User: The target is Cmr5, a bacterial CRISPR type III-B/RAMP module-associated protein.

Target sequence: MKNIDLACAECGNKLAEIEGLEASLVNETLAVLLEQGLYSMFLFLESRGSIRKDPAKKMGQNIFSFLKDQISDIGTEDNALNSIRKNFQNDPAKLFWGKDITEKALVYARYHIRAKVKDKKNELESP

Starting minibinder sequence: SEFERLLKELYSISDVDEFLSVAEKALKEAETFLESMKVIVALYDFAALNPDKADDVRDFAEKQGILYYYKKYAKFAEKNGLKPKSAR

Here is the predicted structure of the unmutated complex.
């Protein structure tokens, strides 16, 4: 249990280190995940245009890699959409657990991004 | 594996006392959080298909220290319209 929380936090920190990733994309990704699920979240990230292409693709890659590390029977597919469709289709435990740990990782990412914004604001406003 | 055999057995048991005994064994055999979640799904499916035994299942989940995730899964299943897998 403590190990999974640390793993989610570590994933969140890696996401927050993605160059060009803003809190708005993390919030949108989290909203899609919560309302529509894992498959829709990955589709959302892959559908971002060239303006958000690099941050969204790196998010998807990092989240999928995280899921592969935590869910040993996720298959060997390199494509997240194919893997979710093939290996999660009729597995409610994988759907629920994958959603739950991805949600936690995204929340951690949001905290780290917010902490960076506050640190910059404090540097500019500190006497 | 022993876990997979126990999990499959859960879906063929109709007696609540026998079901919960096997569920306890499956939880002890689980080596990952995903495996524990598979038992929680089986608990929910059994309770959803046997409403007169739902309190027994909930009490078991509390005794085993998994009530938080049992309840969280129940909300997830209801929100997503997931149909319980029948005993077979």
């Amino acid at each position: 249990m403590k190990n999974i929380d640390l793993a989610c936090a570590e994933c969140g920190n890696k996401l927050a280190e993605i160059e060009g990733l803003e809190a708005s994309l993390v919030n949108e990704t989290l909203a899609v995940l919560l309302e529509q699920g894992l498959y829709s979240m990955f589709l959302f990230l892959e559908s971002r245009g060239s303006i958000r292409k690099d941050p969204a693709k790196k998010m998807g890659q990092n989240i999928f890699s995280f899921l592969k590390d935590q869910i040993s029977d996720i298959g060997t597919e390199d494509n997240a959409l194919n893997s979710i469709r093939k290996n999660f289709q009729n597995d409610p435990a994988k759907l629920f657990w994958g959603k739950d740990i991805t949600e936690k990782a995204l929340v951690y990412a949001r905290y780290h991004i917010r902490a960076k914004v506050k640190d910059k604001k404090n540097e500019l406003e500190s006497p | 594996s022993e876990f997979e055999r126990l999990l499959k057995e859960l879906y063929s048991i109709s007696d609540v006392d026998e079901f919960l005994s096997v569920a306890e064994k499956a939880l002890k055999e689980a080596e990952t959080f995903l495996e524990s979640m598979k038992v929680i799904v089986a608990l929910y499916d059994f309770a959803a298909l046997n409403p007169d035994k739902a309190d027994d299942v909930r009490d078991f989940a509390e005794k085993q220290g998994i009530l938080y995730y049992y309840k969280k899964y129940a909300k997830f299943a209801e929100k997503n319209g997931l149909k319980p897998k029948s005993a077979r």

Reply: Every structure and every change in binding described here is a prediction, not a measurement.

User: What does Y to K at position 73 of the binder do?

Reply: It is predicted to be very harmful. Y73, on the binder's fifth helix, rests against the target's P92 and F96, and with lysine there is no reliable model of the complex. A flexible, charged side chain is probably a poor cover for those nonpolar rings. The starting sequence remains the working design.

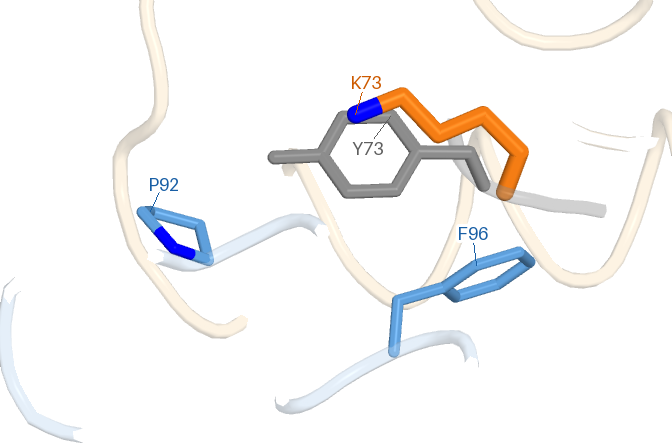
Y to K at position 73, with the old side chain in gray, the new one in orange and target residues P92 and F96 in blue. In every panel, a dashed line is a polar contact in that particular model; the text counts only contacts that most of the models share.

User: And F to T at position 76?

Reply: This too is predicted to be very harmful, so F76 stays. One turn along the same helix, its ring lies against the target's L95, F96 and K99. The mutant has no dependable binding arrangement, plausibly because threonine is too short and polar to cover that patch.

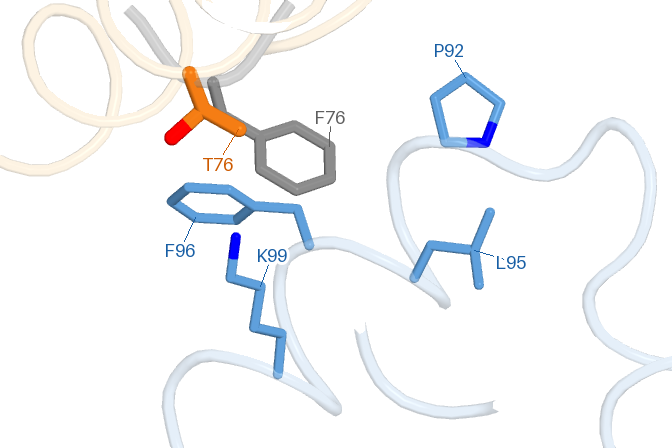
F to T at position 76, beside target residues P92, L95, F96 and K99.

User: What about F to L at position 33?

Reply: The prediction is harmless but no better, and the substitution is not kept. On the binder's third helix, F33 touches the target's M1, I4 and W97. Leucine retains I4 and W97, suggesting that an aromatic ring is dispensable here.

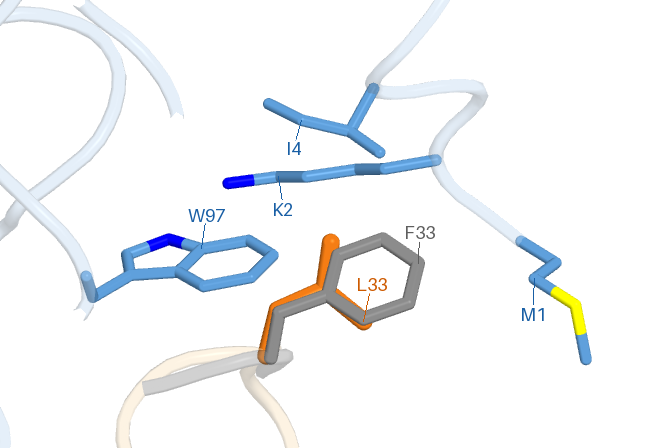
F to L at position 33, with target residues M1, K2, I4 and W97.

User: How does M to V at position 37 fare?

Reply: It is predicted to be helpful, and this mutant becomes the working design. M37, on the third helix, meets the target's F96 and W97. Valine keeps both and adds A93, while the binder's loop residue L82 gains contact with the target's P92. A compact side chain may let the surfaces settle closer.

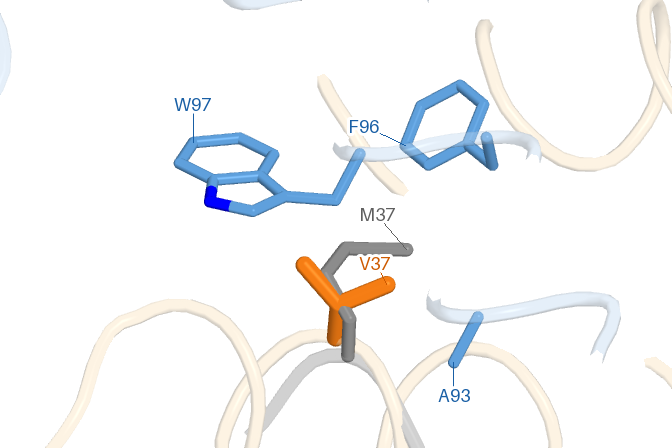
M to V at position 37, facing target residues A93, F96 and W97.

User: What happens with V to Y at position 37?

Reply: A strongly harmful effect is predicted, so valine stays. Its fit against the target's A93, F96 and W97 gives way to a complex that cannot be modelled reliably. Tyrosine is probably too bulky for this space.

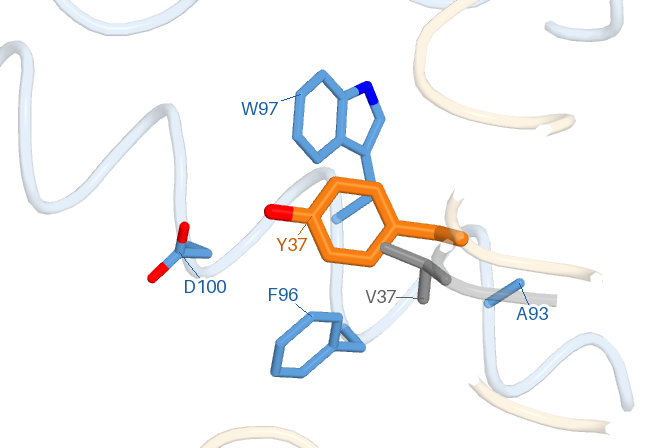
V to Y at position 37, with target residues A93, F96, W97 and D100.

User: Suppose L to F at position 34 comes with K to R at position 72?

Reply: Together they are predicted to be helpful, and both enter the working design. On the third helix, F34 keeps leucine's contacts with the target's A93, K94 and W97 and also reaches I71. On the fifth, R72 keeps lysine's contact with the target's F96 and salt bridge to D100, and its broad charged group adds a bridge to E103. However, it sits near the target's positive K99, and the binder's Y69 loses contact with F96. This mutant cannot show which substitution supplies the benefit.

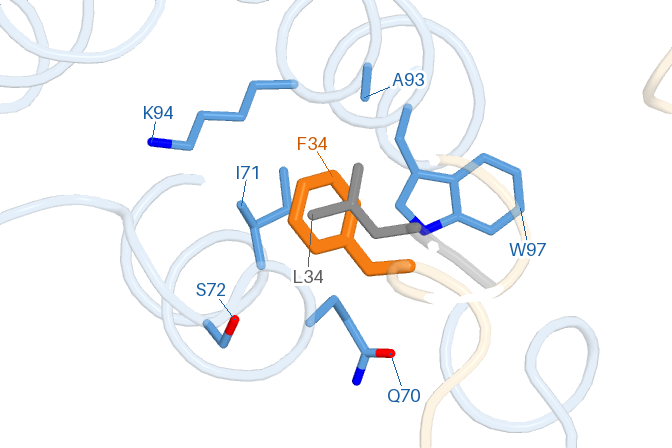
L to F at position 34, among target residues I71, A93, K94 and W97.

User: Does E to V at position 31 change anything?

Reply: It is predicted to be neutral and is not adopted. This binder loop position only grazes the target, at M1 with glutamate and K2 with valine, which probably explains why removing the charge matters little.

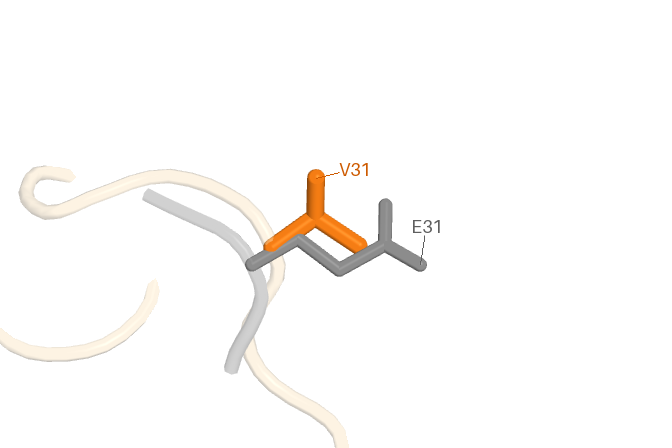
E to V at position 31, with no target residue near enough to be drawn.

User: What about F to L at position 34 with V to M at position 37?

Reply: The pair is predicted to be very harmful and is discarded. The binder's L34 holds the target's A93 and K94 but loses I71 and W97. M37 keeps only F96, and the binder's L82 leaves P92. Neither substituted position now touches W97, which may matter, though their separate effects are unresolved here.

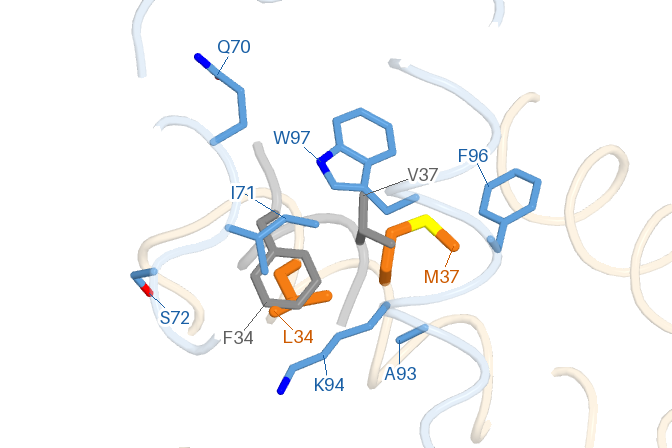
F to L at position 34 and V to M at position 37, with target residues I71, A93, K94, F96 and W97.

User: And K to M at position 79?

Reply: This is predicted to be harmless, without a gain, so K79 stays. From the fifth helix, lysine donates a hydrogen bond to the backbone of the target's L34, whereas methionine makes no lasting contact. The binder's R72 also ceases to sit near the target's K99. The bond may be worth little, or reduced repulsion may offset its loss.

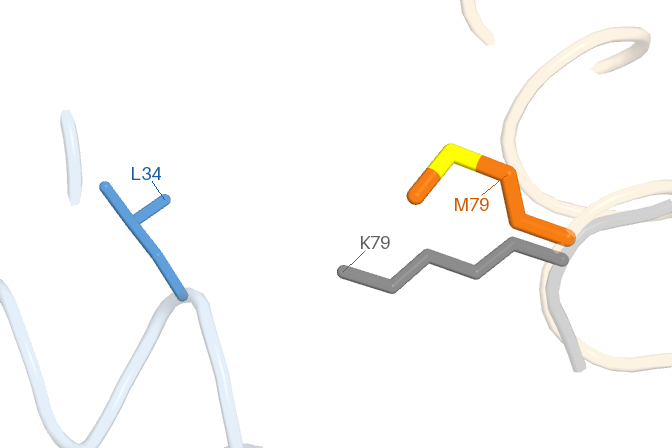
K to M at position 79, near the target's L34.

User: How about V to Y at position 37 plus L to Y at position 82?

Reply: The predicted effect is severely harmful, and neither is kept. V37 contacts the target's A93, F96 and W97, and L82 contacts P92, but the mutant cannot be placed with confidence. Tyrosine at 37 is damaging enough alone, so this says little about position 82.

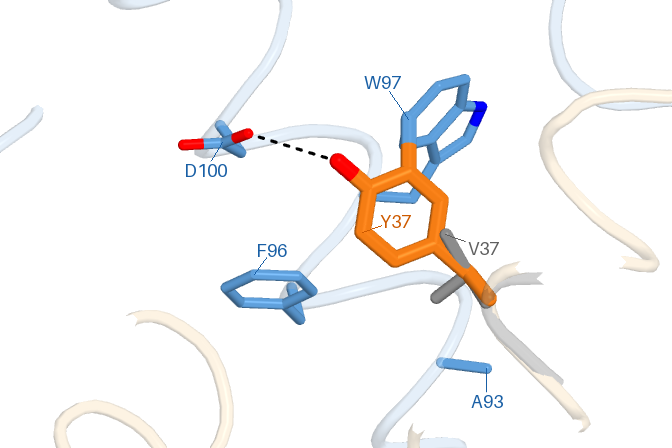
V to Y at position 37, beside target residues A93, F96, W97 and D100.

User: What comes of F to W at position 76 with K to Y at position 79?

Reply: They are predicted to be harmless overall, leaving the working design unchanged. W76 retains the target's L95 and F96 and trades K99 for P92. Y79 gives up the hydrogen bond to the target's L34 and only brushes E35. Another large aromatic ring seems acceptable at 76, at least in this pairing.

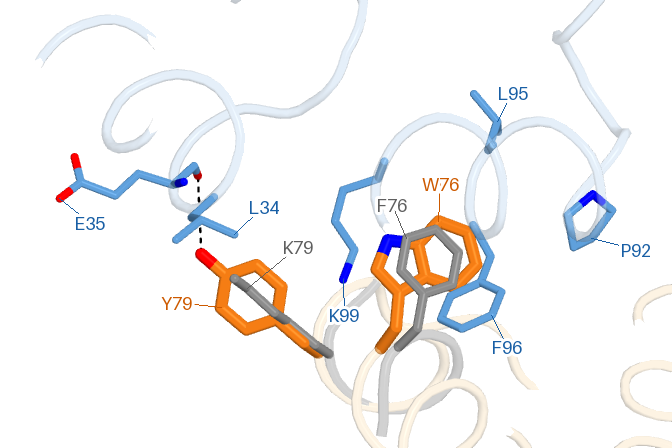
F to W at position 76 and K to Y at position 79, with target residues L34, E35, P92, L95, F96 and K99.

User: And F to K at position 76?

Reply: Lysine is predicted to be very harmful and is rejected. The ring's packing against the target's L95, F96 and K99 is replaced by no trustworthy arrangement. Lysine would probably bring charge onto a nonpolar patch, beside the already positive K99.

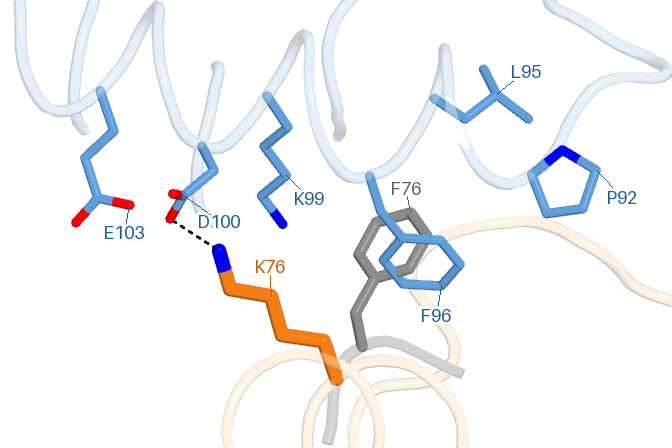
F to K at position 76, with target residues including L95, F96 and K99.

User: What does Y to I at position 69 do?

Reply: It is predicted to be harmful, so Y69 stays on the fifth helix. Tyrosine touches the target's W97. Isoleucine touches both F96 and W97, but the binder's R72 loses its salt bridge to E103. That loss, or the missing ring, may outweigh the added contact.

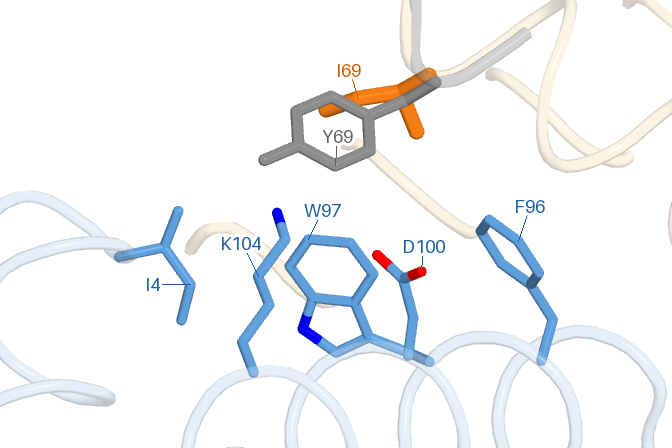
Y to I at position 69, near target residues I4, F96, W97, D100 and K104.

User: What about F to M at position 76?

Reply: The prediction is harmful, and F76 is retained. Methionine keeps the target's F96 but loses L95 and K99. Elsewhere, the binder's K79 loses its backbone hydrogen bond, and R72 is no longer near K99. Being nonpolar seems insufficient at 76 without the breadth of a ring.

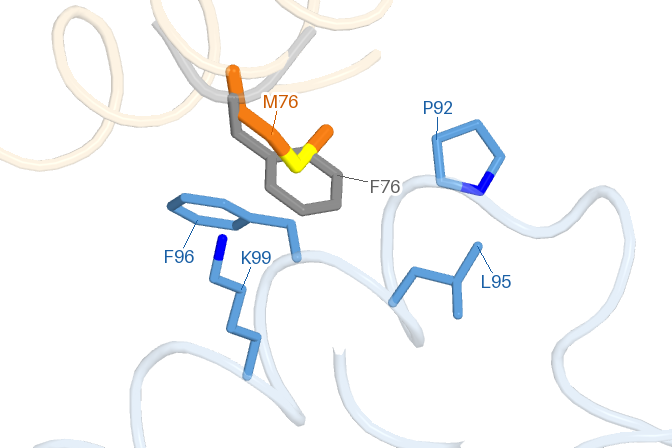
F to M at position 76, against target residues P92, L95, F96 and K99.

User: Suppose V to Y at position 37 is combined with F to K at position 76?

Reply: This mutant is predicted to be very harmful and is set aside. V37 and F76 both normally touch the target's F96, and replacing them leaves no credible model of the complex. Each substitution is damaging alone, and neither appears to rescue the other.

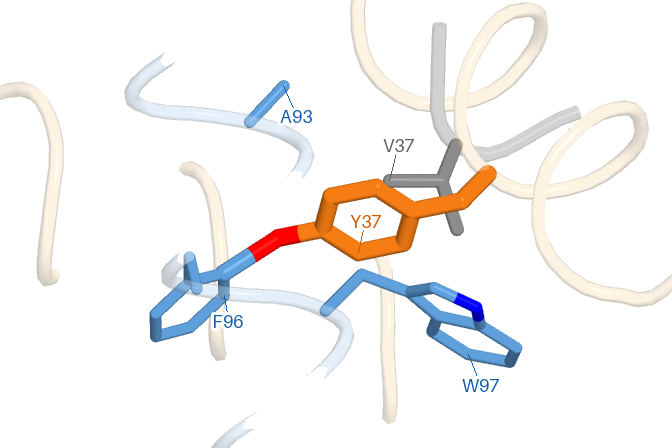
V to Y at position 37, with target residues A93, F96 and W97.

User: How does Y to V at position 73 fare?

Reply: Valine is predicted to be harmful, so tyrosine stays. It keeps the target's F96 but loses P92. The binder's V41 picks up P92 and Y69 picks up F96, while R72 parts from E103 and K99, and K79 loses its hydrogen bond. The smaller side chain seems to shift the interface without full compensation.

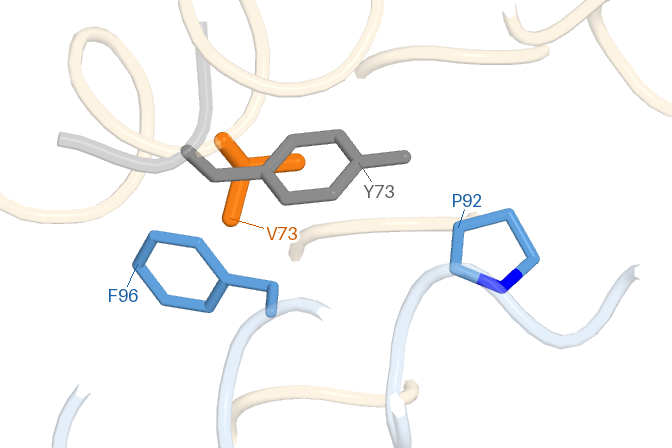
Y to V at position 73, facing target residues P92 and F96.

User: And F to N at position 33?

Reply: This is predicted to be helpful, and N33 joins the working design. F33 at this stage touches the target's I4 and W97. Asparagine gives up I4, keeps W97, contacts M1 and K2, and hydrogen bonds to the K2 backbone. The binder's S36, I66 and Y69 also gain contact with M1. The amide may anchor the target's N-terminus through a bond that neither phenylalanine nor leucine side chains can make.

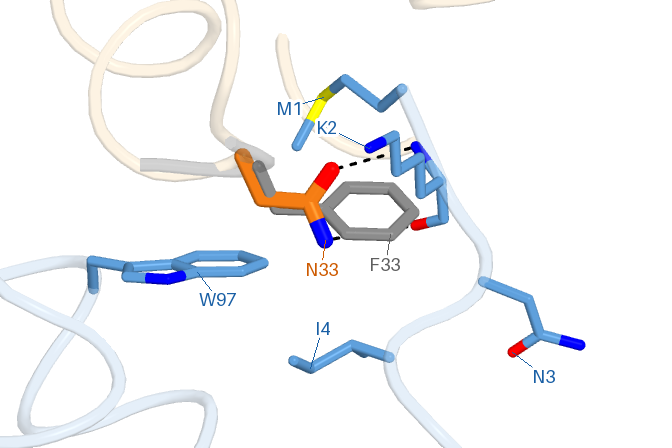
F to N at position 33, with target residues M1, K2, N3, I4 and W97.

User: What happens with Y to F at position 69?

Reply: It is predicted to be harmless, with no advantage, and is not carried forward. Phenylalanine keeps the target's M1 and W97 but lacks the hydrogen bond tyrosine now makes to K104. The binder's I66 loses M1, while R72 gains packing against D100. Given the isoleucine result, the ring probably matters more than the hydroxyl.

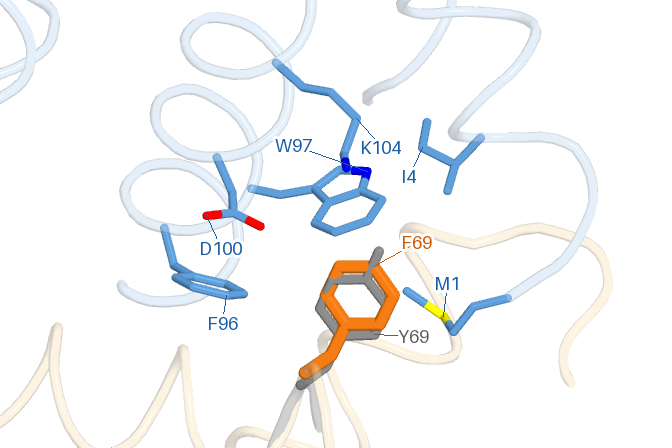
Y to F at position 69, with target residues including M1, W97 and K104.

User: What about F to L at position 34 alone?

Reply: Alone it is predicted to be harmless, though no improvement, so F34 stays. Leucine keeps the target's A93 and K94 and loses I71 and W97, and the binder's L82 loses P92. Those contacts appear dispensable here. This hints that methionine at 37 drives the harm when both positions revert, although N33 is now present and could be compensating.

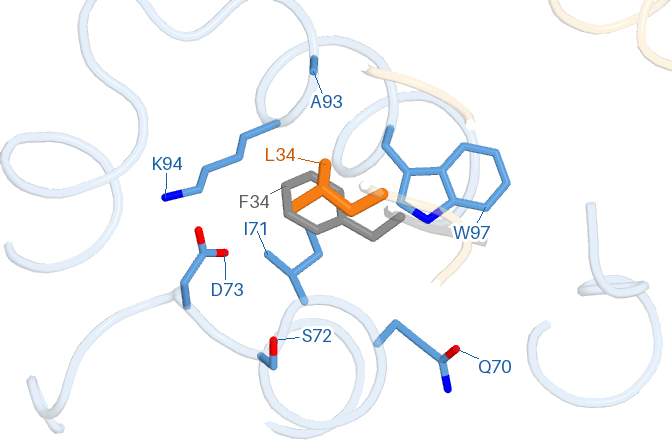
F to L at position 34, among target residues I71, A93, K94 and W97.

User: Which design is best overall, and what does this target want?

Reply: The best is the working design: SEFERLLKELYSISDVDEFLSVAEKALKEAETNFESVKVIVALYDFAALNPDKADDVRDFAEKQGILYYYKRYAKFAEKNGLKPKSAR

It carries F to N at position 33, L to F at position 34, M to V at position 37 and K to R at position 72. It is predicted to bind far better than the start, with a confidently modelled interface.

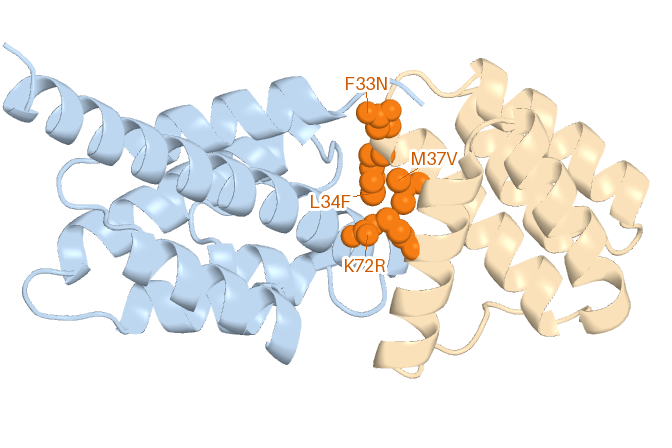
The whole final complex, with the target in pale blue, the binder in pale orange and side chains that differ from the start as orange spheres.

The predictions favor a binder whose third and fifth helices enclose the target's nonpolar patch of P92, A93, L95, F96 and W97. On the fifth helix, they favor aromatic rings: tyrosine at 73, tyrosine or phenylalanine at 69, and phenylalanine or perhaps tryptophan at 76. On the third, they favor compact valine at 37, accept phenylalanine or leucine at 34, and prefer asparagine at 33, where it can bond to the target's N-terminal backbone. Arginine at 72 complements the target's D100 and E103, though its own benefit is not isolated. Binder positions 31 and 79 appear tolerant. The changes to avoid are bulk at 37, lysine at 73 or 76, and smaller nonaromatic side chains at 69, 73 or 76.